# Designing a nanobody against a RelE/ParE family toxin

Our target is a type II toxin-antitoxin system RelE/ParE family toxin from Zymomonas mobilis: MILEGIDYPKGYEKRIKKELSELPKKIMEDAVIDFKRIKRGKDPYDFKPMSIIGTGVKEIRLKEKSGAYRIIYTANFADKIYILHSFQKKTEQTDKRNIDLARKRFKAISA

Our starting binder is a nanobody of 113 residues: QVQLQESGGGLVQPGGSLRLSCAASGTILRNRSLGWYRQAPGKERELVASISRRGDTDYAESVEGRFTISRDNVKNTLYLQMNSLKPEDTAMYYCRDFNTGSWGQGTQVTVSS

Predicted starting complex, target first:
């Protein structure tokens, strides 16, 4: 795990760390670059706002030869960066399930 | 289909300068996040300079103050101005479009007396 200074919604740390551990090495290298920018208050290089999940929630978009990957995060809570979910983008149905999961975990930050 | 083509590499003495270009076809570089990577033999590719879609730039510590990334939207070209070159800058240099994940073919920079 190369991501430092990351917080996780209450009750989801183990699950999210498992999801992150499944990212390809090249994807994790790109993610480290993006999170270094996020720690400095900047945006990832390629992202989509995800206001349907919560205010300030963004989806980092990462691509390499094996496929397209997503990391959903928010930095809208004081000096904390929360990762909510990571996954490989495969199908339309998977996208809905991933949004719903990220929303559930987002709500757990304040629970 | 996005195609990126680097040019401007070559042999240069320490302290010299080079300007690398990355021309794009099949895409427009305006409002994109772009970067220059380099790879020396036996090492992993590393990001040396980037420009976000909003225009903010970042540099690796080893090149900050010597390299300048810029974008010309009229020519649809990304540039890397490299000044005060050192032997340690010797590498194959690649441009990358972060939005598509596309890479160029690379251009060799060799800094040697």
């Amino acid at each position: 795990m190369i991501l430092e200074g990351i917080d996780y919604p209450k009750g989801y740390e183990k699950r999210i760390k498992k999801e992150l551990s499944e990212l390809p090495k090249k994807i994790m290298e790109d993610a480290v670059i993006d999170f270094k920018r996020i720690k400095r208050g900047k945006d990832p290089y390629d992202f989509k706002p995800m206001s349907i999940i919560g205010t300030g929630v963004k989806e980092i978009r990462l691509k390499e030869k094996s496929g397209a990957y997503r990391i959903i995060y928010t930095a809208n809570f004081a000096d904390k960066i929360y990762i909510l979910h990571s996954f490989q983008k495969k199908t339309e149905q998977t996208d809905k399930r991933n949004i719903d999961l990220a929303r559930k975990r987002f709500k757990a930050i304040s629970a | 289909q996005v195609q990126l083509q680097e040019s401007g590499g070559g042999l240069v003495q320490p302290g010299g300068s080079l300007r690398l270009s990355c021309a794009a076809s099949g895409t427009i570089l305006r409002n994109r996040s772009l970067g220059w990577y380099r790879q020396a033999p036996g090492k992993e590719r590393e990001l040396v300079a980037s420009i976000s879609r909003r225009g903010d730039t970042d540099y690796a510590e080893s090149v900050e103050g010597r390299f300048t990334i810029s974008r010309d939207n009229v020519k649809n070209t990304l540039y890397l101005q490299m000044n005060s070159l050192k032997p340690e800058d010797t590498a194959m240099y690649y441009c990358r479009d972060f939005n598509t994940g596309s890479w160029g073919q690379g251009t060799q920079v060799t800094v040697s007396s």

Let's look at the site, numbering each chain sequentially rather than by an antibody scheme. The target contributes E29, D30, I33, D34, R37 and R40 from helices, F47, R61, L62 and K63 from strands, and K42, Y45 and D46 from loops. So we face both kinds of charge, along with some hydrophobic surface.

Nothing here has been measured: structures and binding outcomes alike are computed. Each candidate is built on the best design so far, which we call the reference, and compared with it.

## 1. G101R

Owing to G101R, the complex is predicted to strengthen. The glycine, in CDR3, has no lasting contact with the target. Arginine forms salt bridges with target D30 and D34, hydrogen-bonds to the backbone of R61 and rests against K63. A long, positive side chain appears to suit these acidic helix residues, and we carry it forward.

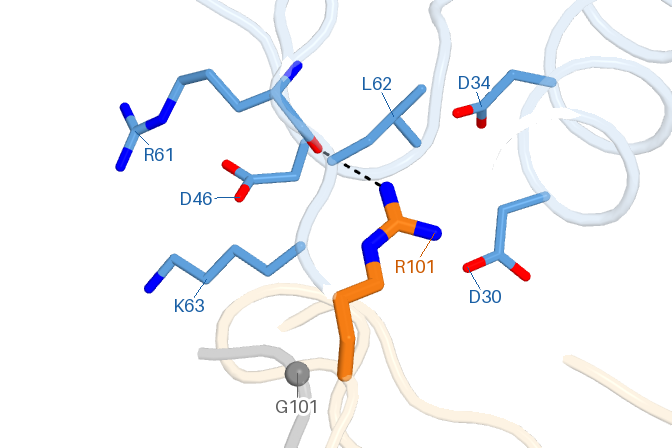
G101R with target D30, D34, D46, R61, L62 and K63, showing the old side chain in gray, the new one in orange and the target's residues in blue. Each close-up shows one of several predicted models, with close polar atoms joined by dashes; only those that persist from model to model count as bonds in the text.

## 2. R96I

For R96I, the binding outlook is likely negative, and strongly so. This CDR3 arginine pairs with target D30, whereas the isoleucine variant cannot be placed reliably on the target. Isoleucine is shorter and uncharged, so the lost salt bridge is a plausible cause. We keep R96.

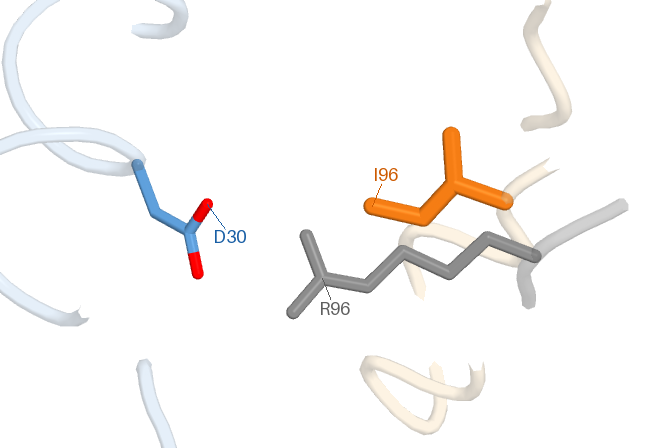
R96I beside target D30.

## 3. R54G and T57Q

Assuming the binder acquires R54G and T57Q, both in CDR2, the complex is expected to be more stable. Glycine gives up the arginine's salt bridge to target D43, and position 57 only grazes target K42 before and after. Nearby, binder D56 now settles against K42. Perhaps the loop sits more comfortably, but we cannot credit either mutation alone. Both join the reference.

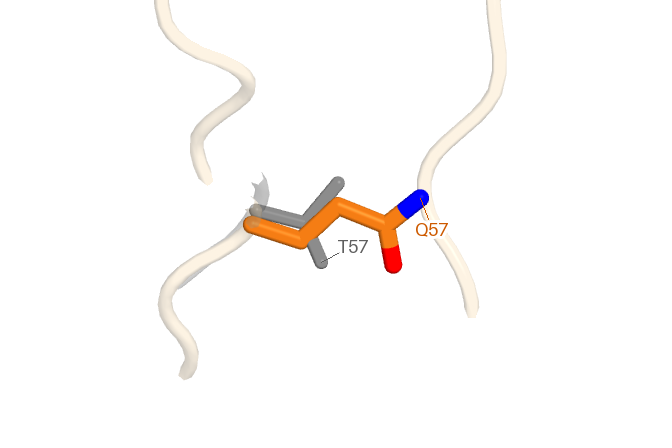
T57Q, with no target residue near enough to draw.

## 4. D58S

With D58S in place, predicted engagement of the target is far worse than with the reference. This CDR2 aspartate makes salt bridges to target R37, R40 and K42; with serine, no dependable binding arrangement emerges. A neutral hydroxyl is probably a poor substitute for a carboxylate amid so much positive charge. D58 stays.

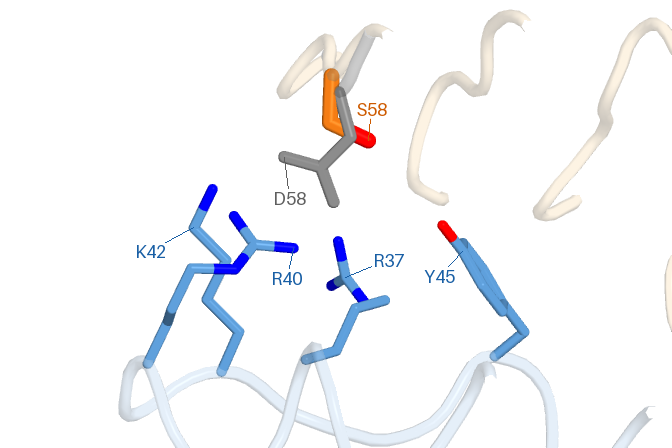
D58S laid onto the reference's pose, with target R37, R40, K42 and Y45.

## 5. Q57T and R101G

What Q57T with R101G does to predicted binding is reduce it. Position 57 still just brushes target K42, but glycine at 101 loses the arginine's contacts with target D30, D34, R61 and K63. Binder Y37 also stops touching target I33. Our first candidate makes the missing arginine the likelier cause, though this pair does not separate the two. Neither reversal is kept.

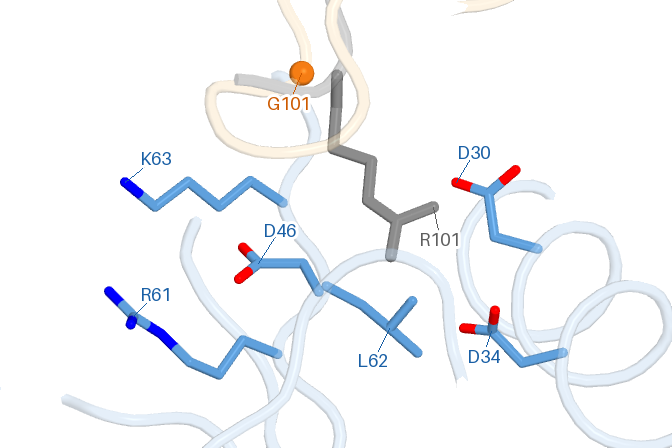
R101G with target D30, D34, D46, R61, L62 and K63.

## 6. T100Y

If T100Y is introduced, the computed verdict for binding is severe impairment. At this CDR3 position, both residues only skim target K63. Next door, however, binder R101 loses its salt bridge to target D34. The bulky ring may disturb the loop that presents the arginine. We retain threonine.

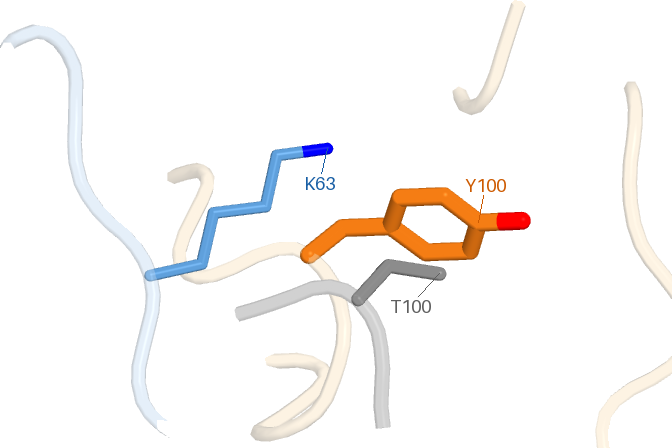
T100Y near target K63.

## 7. T100S

With T100S, the modelled complex holds together about as before. Serine, like threonine, hardly reaches target K63. It remains small and keeps a hydroxyl, which suggests that threonine's methyl group contributes little. The reference is unchanged.

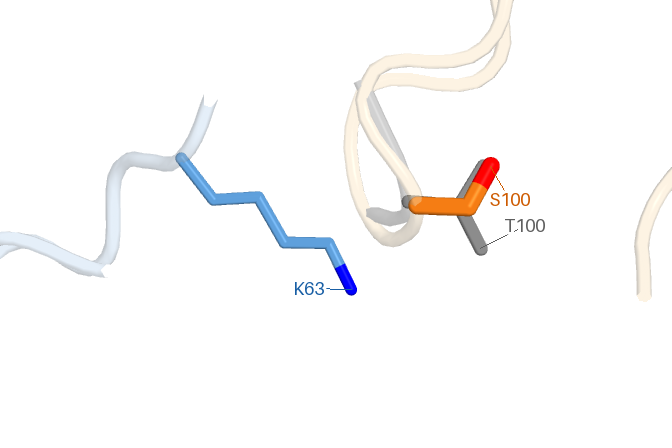
T100S near target K63.

## 8. T100Q

For T100Q, the predicted binding outlook is negative. Contact with target K63 is marginal before and after, so the contacts do not explain the loss. Across the substitutions here, size seems to matter: serine is tolerated, glutamine is worse and tyrosine much worse. T100 remains.

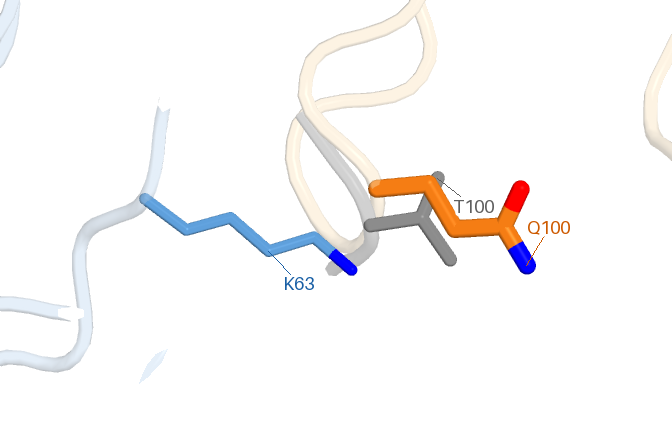
T100Q near target K63.

## 9. S50L and R101I

Assuming the binder acquires S50L and R101I, we expect a far less stable complex. In the reference, CDR2's S50 lies against target Y45 and hydrogen-bonds to it, while R101 engages target D30, D34, R61 and K63. The variant finds no convincing position on the target. Neither hydrocarbon side chain can make the old polar bonds, so either or both may be responsible. We discard the pair.

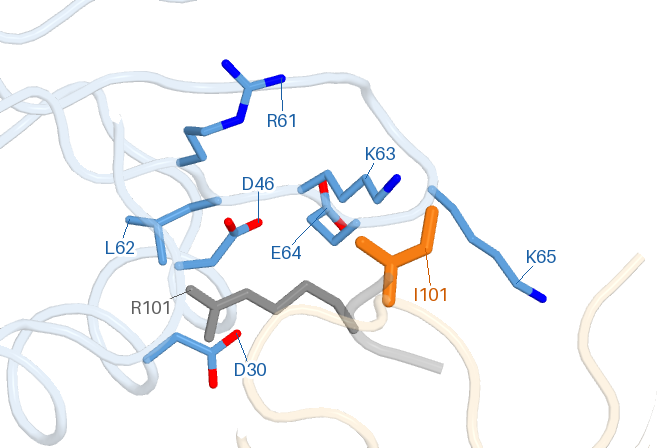
R101I laid onto the reference's pose, with target D30, D46, R61, L62, K63, E64 and K65.

## 10. D58G

With D58G in place, the target is predicted to be engaged far worse than by the reference. Glycine has no side chain to offer target R37, R40 and K42, and the binder's placement becomes uncertain. Serine and glycine both remove the negative charge, which points to that charge as the important feature. We again keep aspartate.

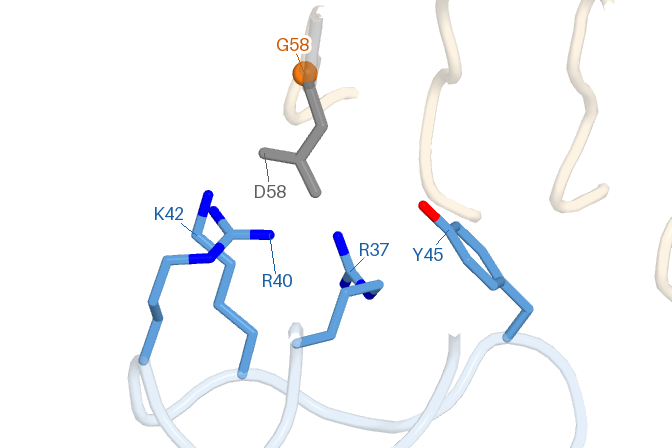
D58G laid onto the reference's pose, with target R37, R40, K42 and Y45.

## 11. F98Y

What F98Y does to modelled binding is reduce it sharply. This CDR3 phenylalanine presses against target Y45, and with tyrosine we get no trustworthy structure of the complex. Notice that the difference is a single hydroxyl. It may lack room, or be buried without a partner. F98 stays.

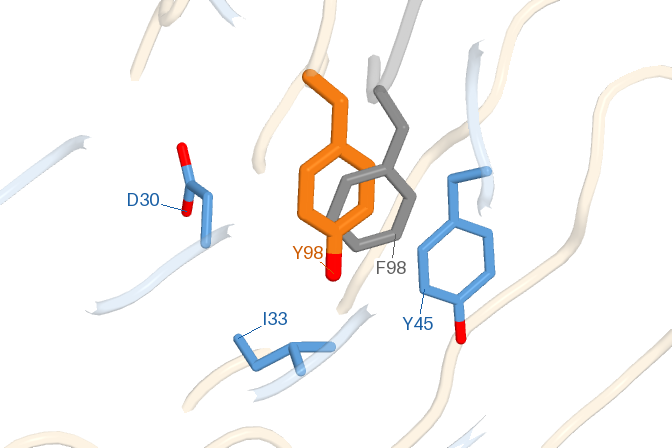
F98Y with target D30, I33 and Y45.

## 12. N99H

If N99H is introduced, the predicted verdict for binding is improvement. Although this CDR3 asparagine hydrogen-bonds to target D46 in the starting design, in the reference it only grazes D46 and K63. Histidine makes a hydrogen bond to D46 and lies against it. Its ring seems to hold a donor where the carboxylate can use it. This becomes our reference.

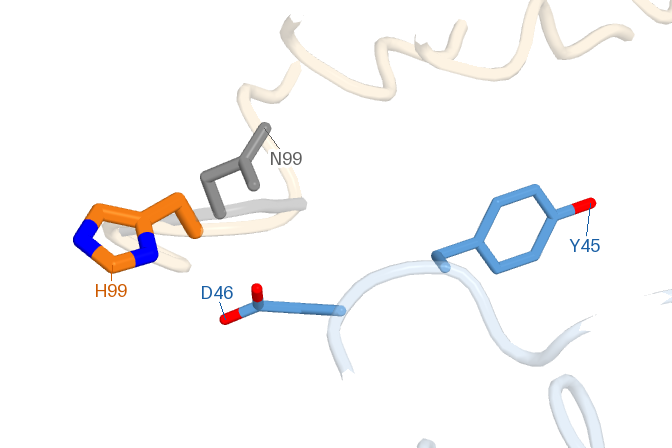
N99H with target Y45 and D46.

## 13. R53P

With R53P, the complex is predicted to stay about as stable as before. The CDR2 arginine only brushes target F47, and proline makes no persistent contact. Binder D56 also loses its packing against target K42, apparently at little net cost. With no clear gain, we keep R53.

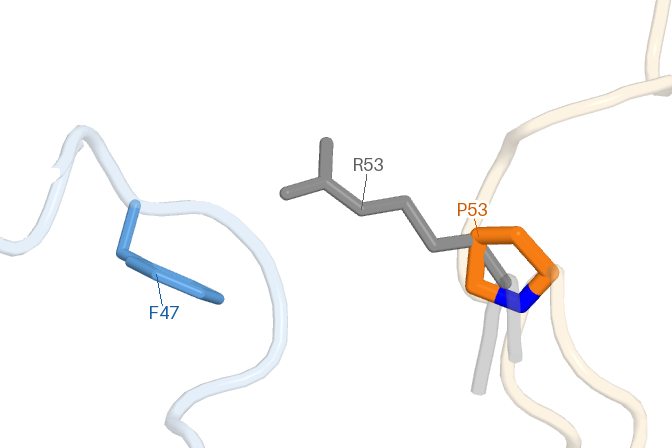
R53P beside target F47.

## 14. S50K

For S50K, the computed binding outlook is strongly negative. Serine fits against target Y45 and hydrogen-bonds to it, while the lysine variant has no reliable bound arrangement. A long, charged side chain probably crowds the tyrosine. The earlier pair containing S50L is consistent with a tight space here. S50 is retained.

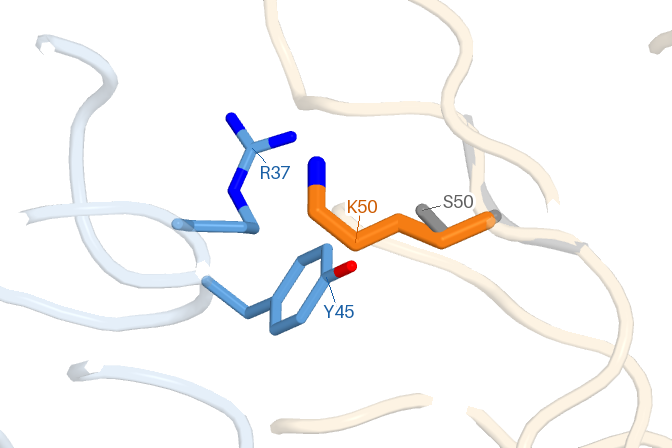
S50K laid onto the reference's pose, with target R37 and Y45.

## 15. S52Q and H99K

Assuming the binder acquires S52Q and H99K, the complex is predicted to be less stable. In CDR2, position 52 trades a glancing contact with target R37 for a hydrogen bond to the backbone of target P44. Lysine at 99 loses histidine's hydrogen bond and packing with target D46, and only skims D46 and K63. That loss may outweigh the new bond, but the effects are not separated. Neither mutation is kept.

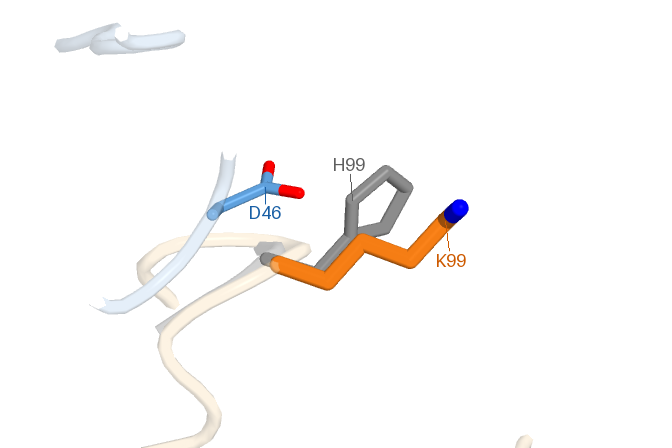
H99K beside target D46.

## 16. H99Y

With H99Y in place, we expect the target to be engaged less well than by the reference. Tyrosine makes only faint contact with target D46 and K63, and the hydrogen bond to D46 is gone. An aromatic ring alone seems insufficient; histidine's size and nitrogen placement probably matter. We keep H99.

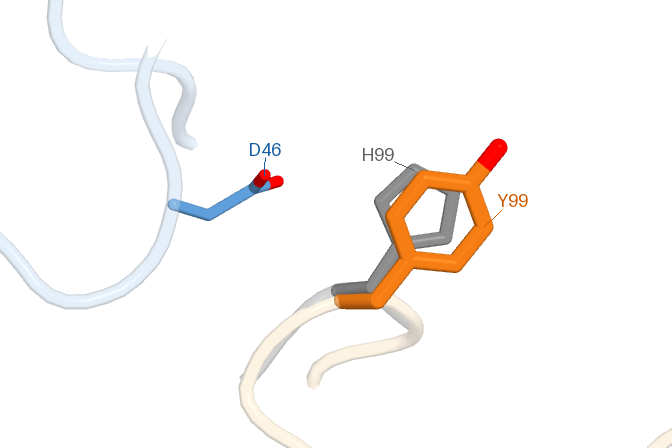
H99Y beside target D46.

## 17. S33L

What S33L does to predicted binding is reduce it greatly. This CDR1 serine nestles against target Y45 and hydrogen-bonds to its backbone. With leucine, the binder has no well-defined place on the target, plausibly because bulk is added and the hydroxyl lost. S33 stays.

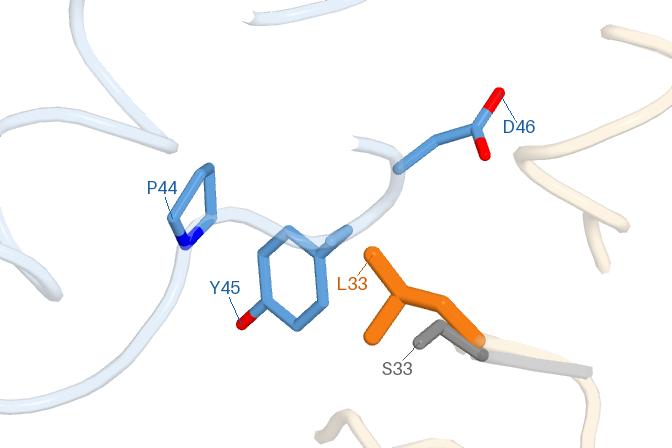
S33L laid onto the reference's pose, with target P44, Y45 and D46.

## The final design and what the target wants

Our best design comes from candidate 12 and carries R54G, T57Q, N99H and G101R: QVQLQESGGGLVQPGGSLRLSCAASGTILRNRSLGWYRQAPGKERELVASISRGGDQDYAESVEGRFTISRDNVKNTLYLQMNSLKPEDTAMYYCRDFHTRSWGQGTQVTVSS

It is predicted to bind far better than the starting nanobody, and its interface is modelled with confidence.

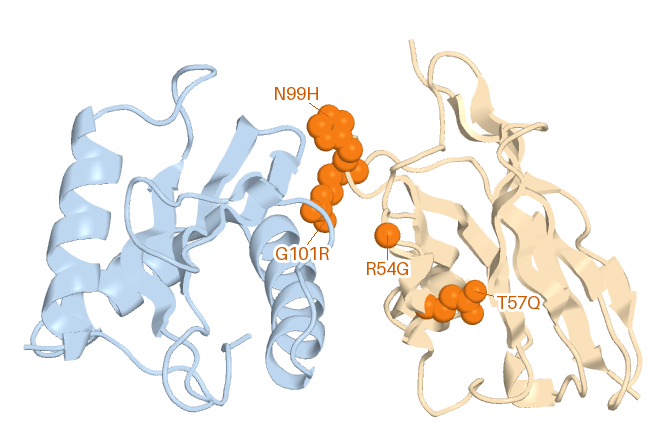
The whole final complex, with the target pale blue, the binder pale orange and the side chains that differ from the start as orange spheres.

So what do the predictions favor? First, a close fit around target Y45: small, hydrogen-bonding serines at binder positions 33 and 50, and phenylalanine at 98. Framework L47 also touches this tyrosine, though no candidate tests it.

Second, they favor matched charges. Binder D58 meets target R37, R40 and K42, with D56 also pairing with R37 and K42. Binder R96 and R101 both pair with target D30. In the final model, R101 also bonds to the backbone of target R61 and rests on L62 and K63, while its earlier bridge to D34 is absent.

Third, they favor histidine at binder position 99, facing target D46, and a small threonine or serine at 100. Glycine at 54 and glutamine at 57 are supported as a pair, and position 53 tolerates proline.

The predictions argue against removing the charges at 58, 96 or 101, adding bulk at 33, 50 or 100, giving up the hydrogen bond from 99 to target D46, or putting even a hydroxyl on the ring of F98.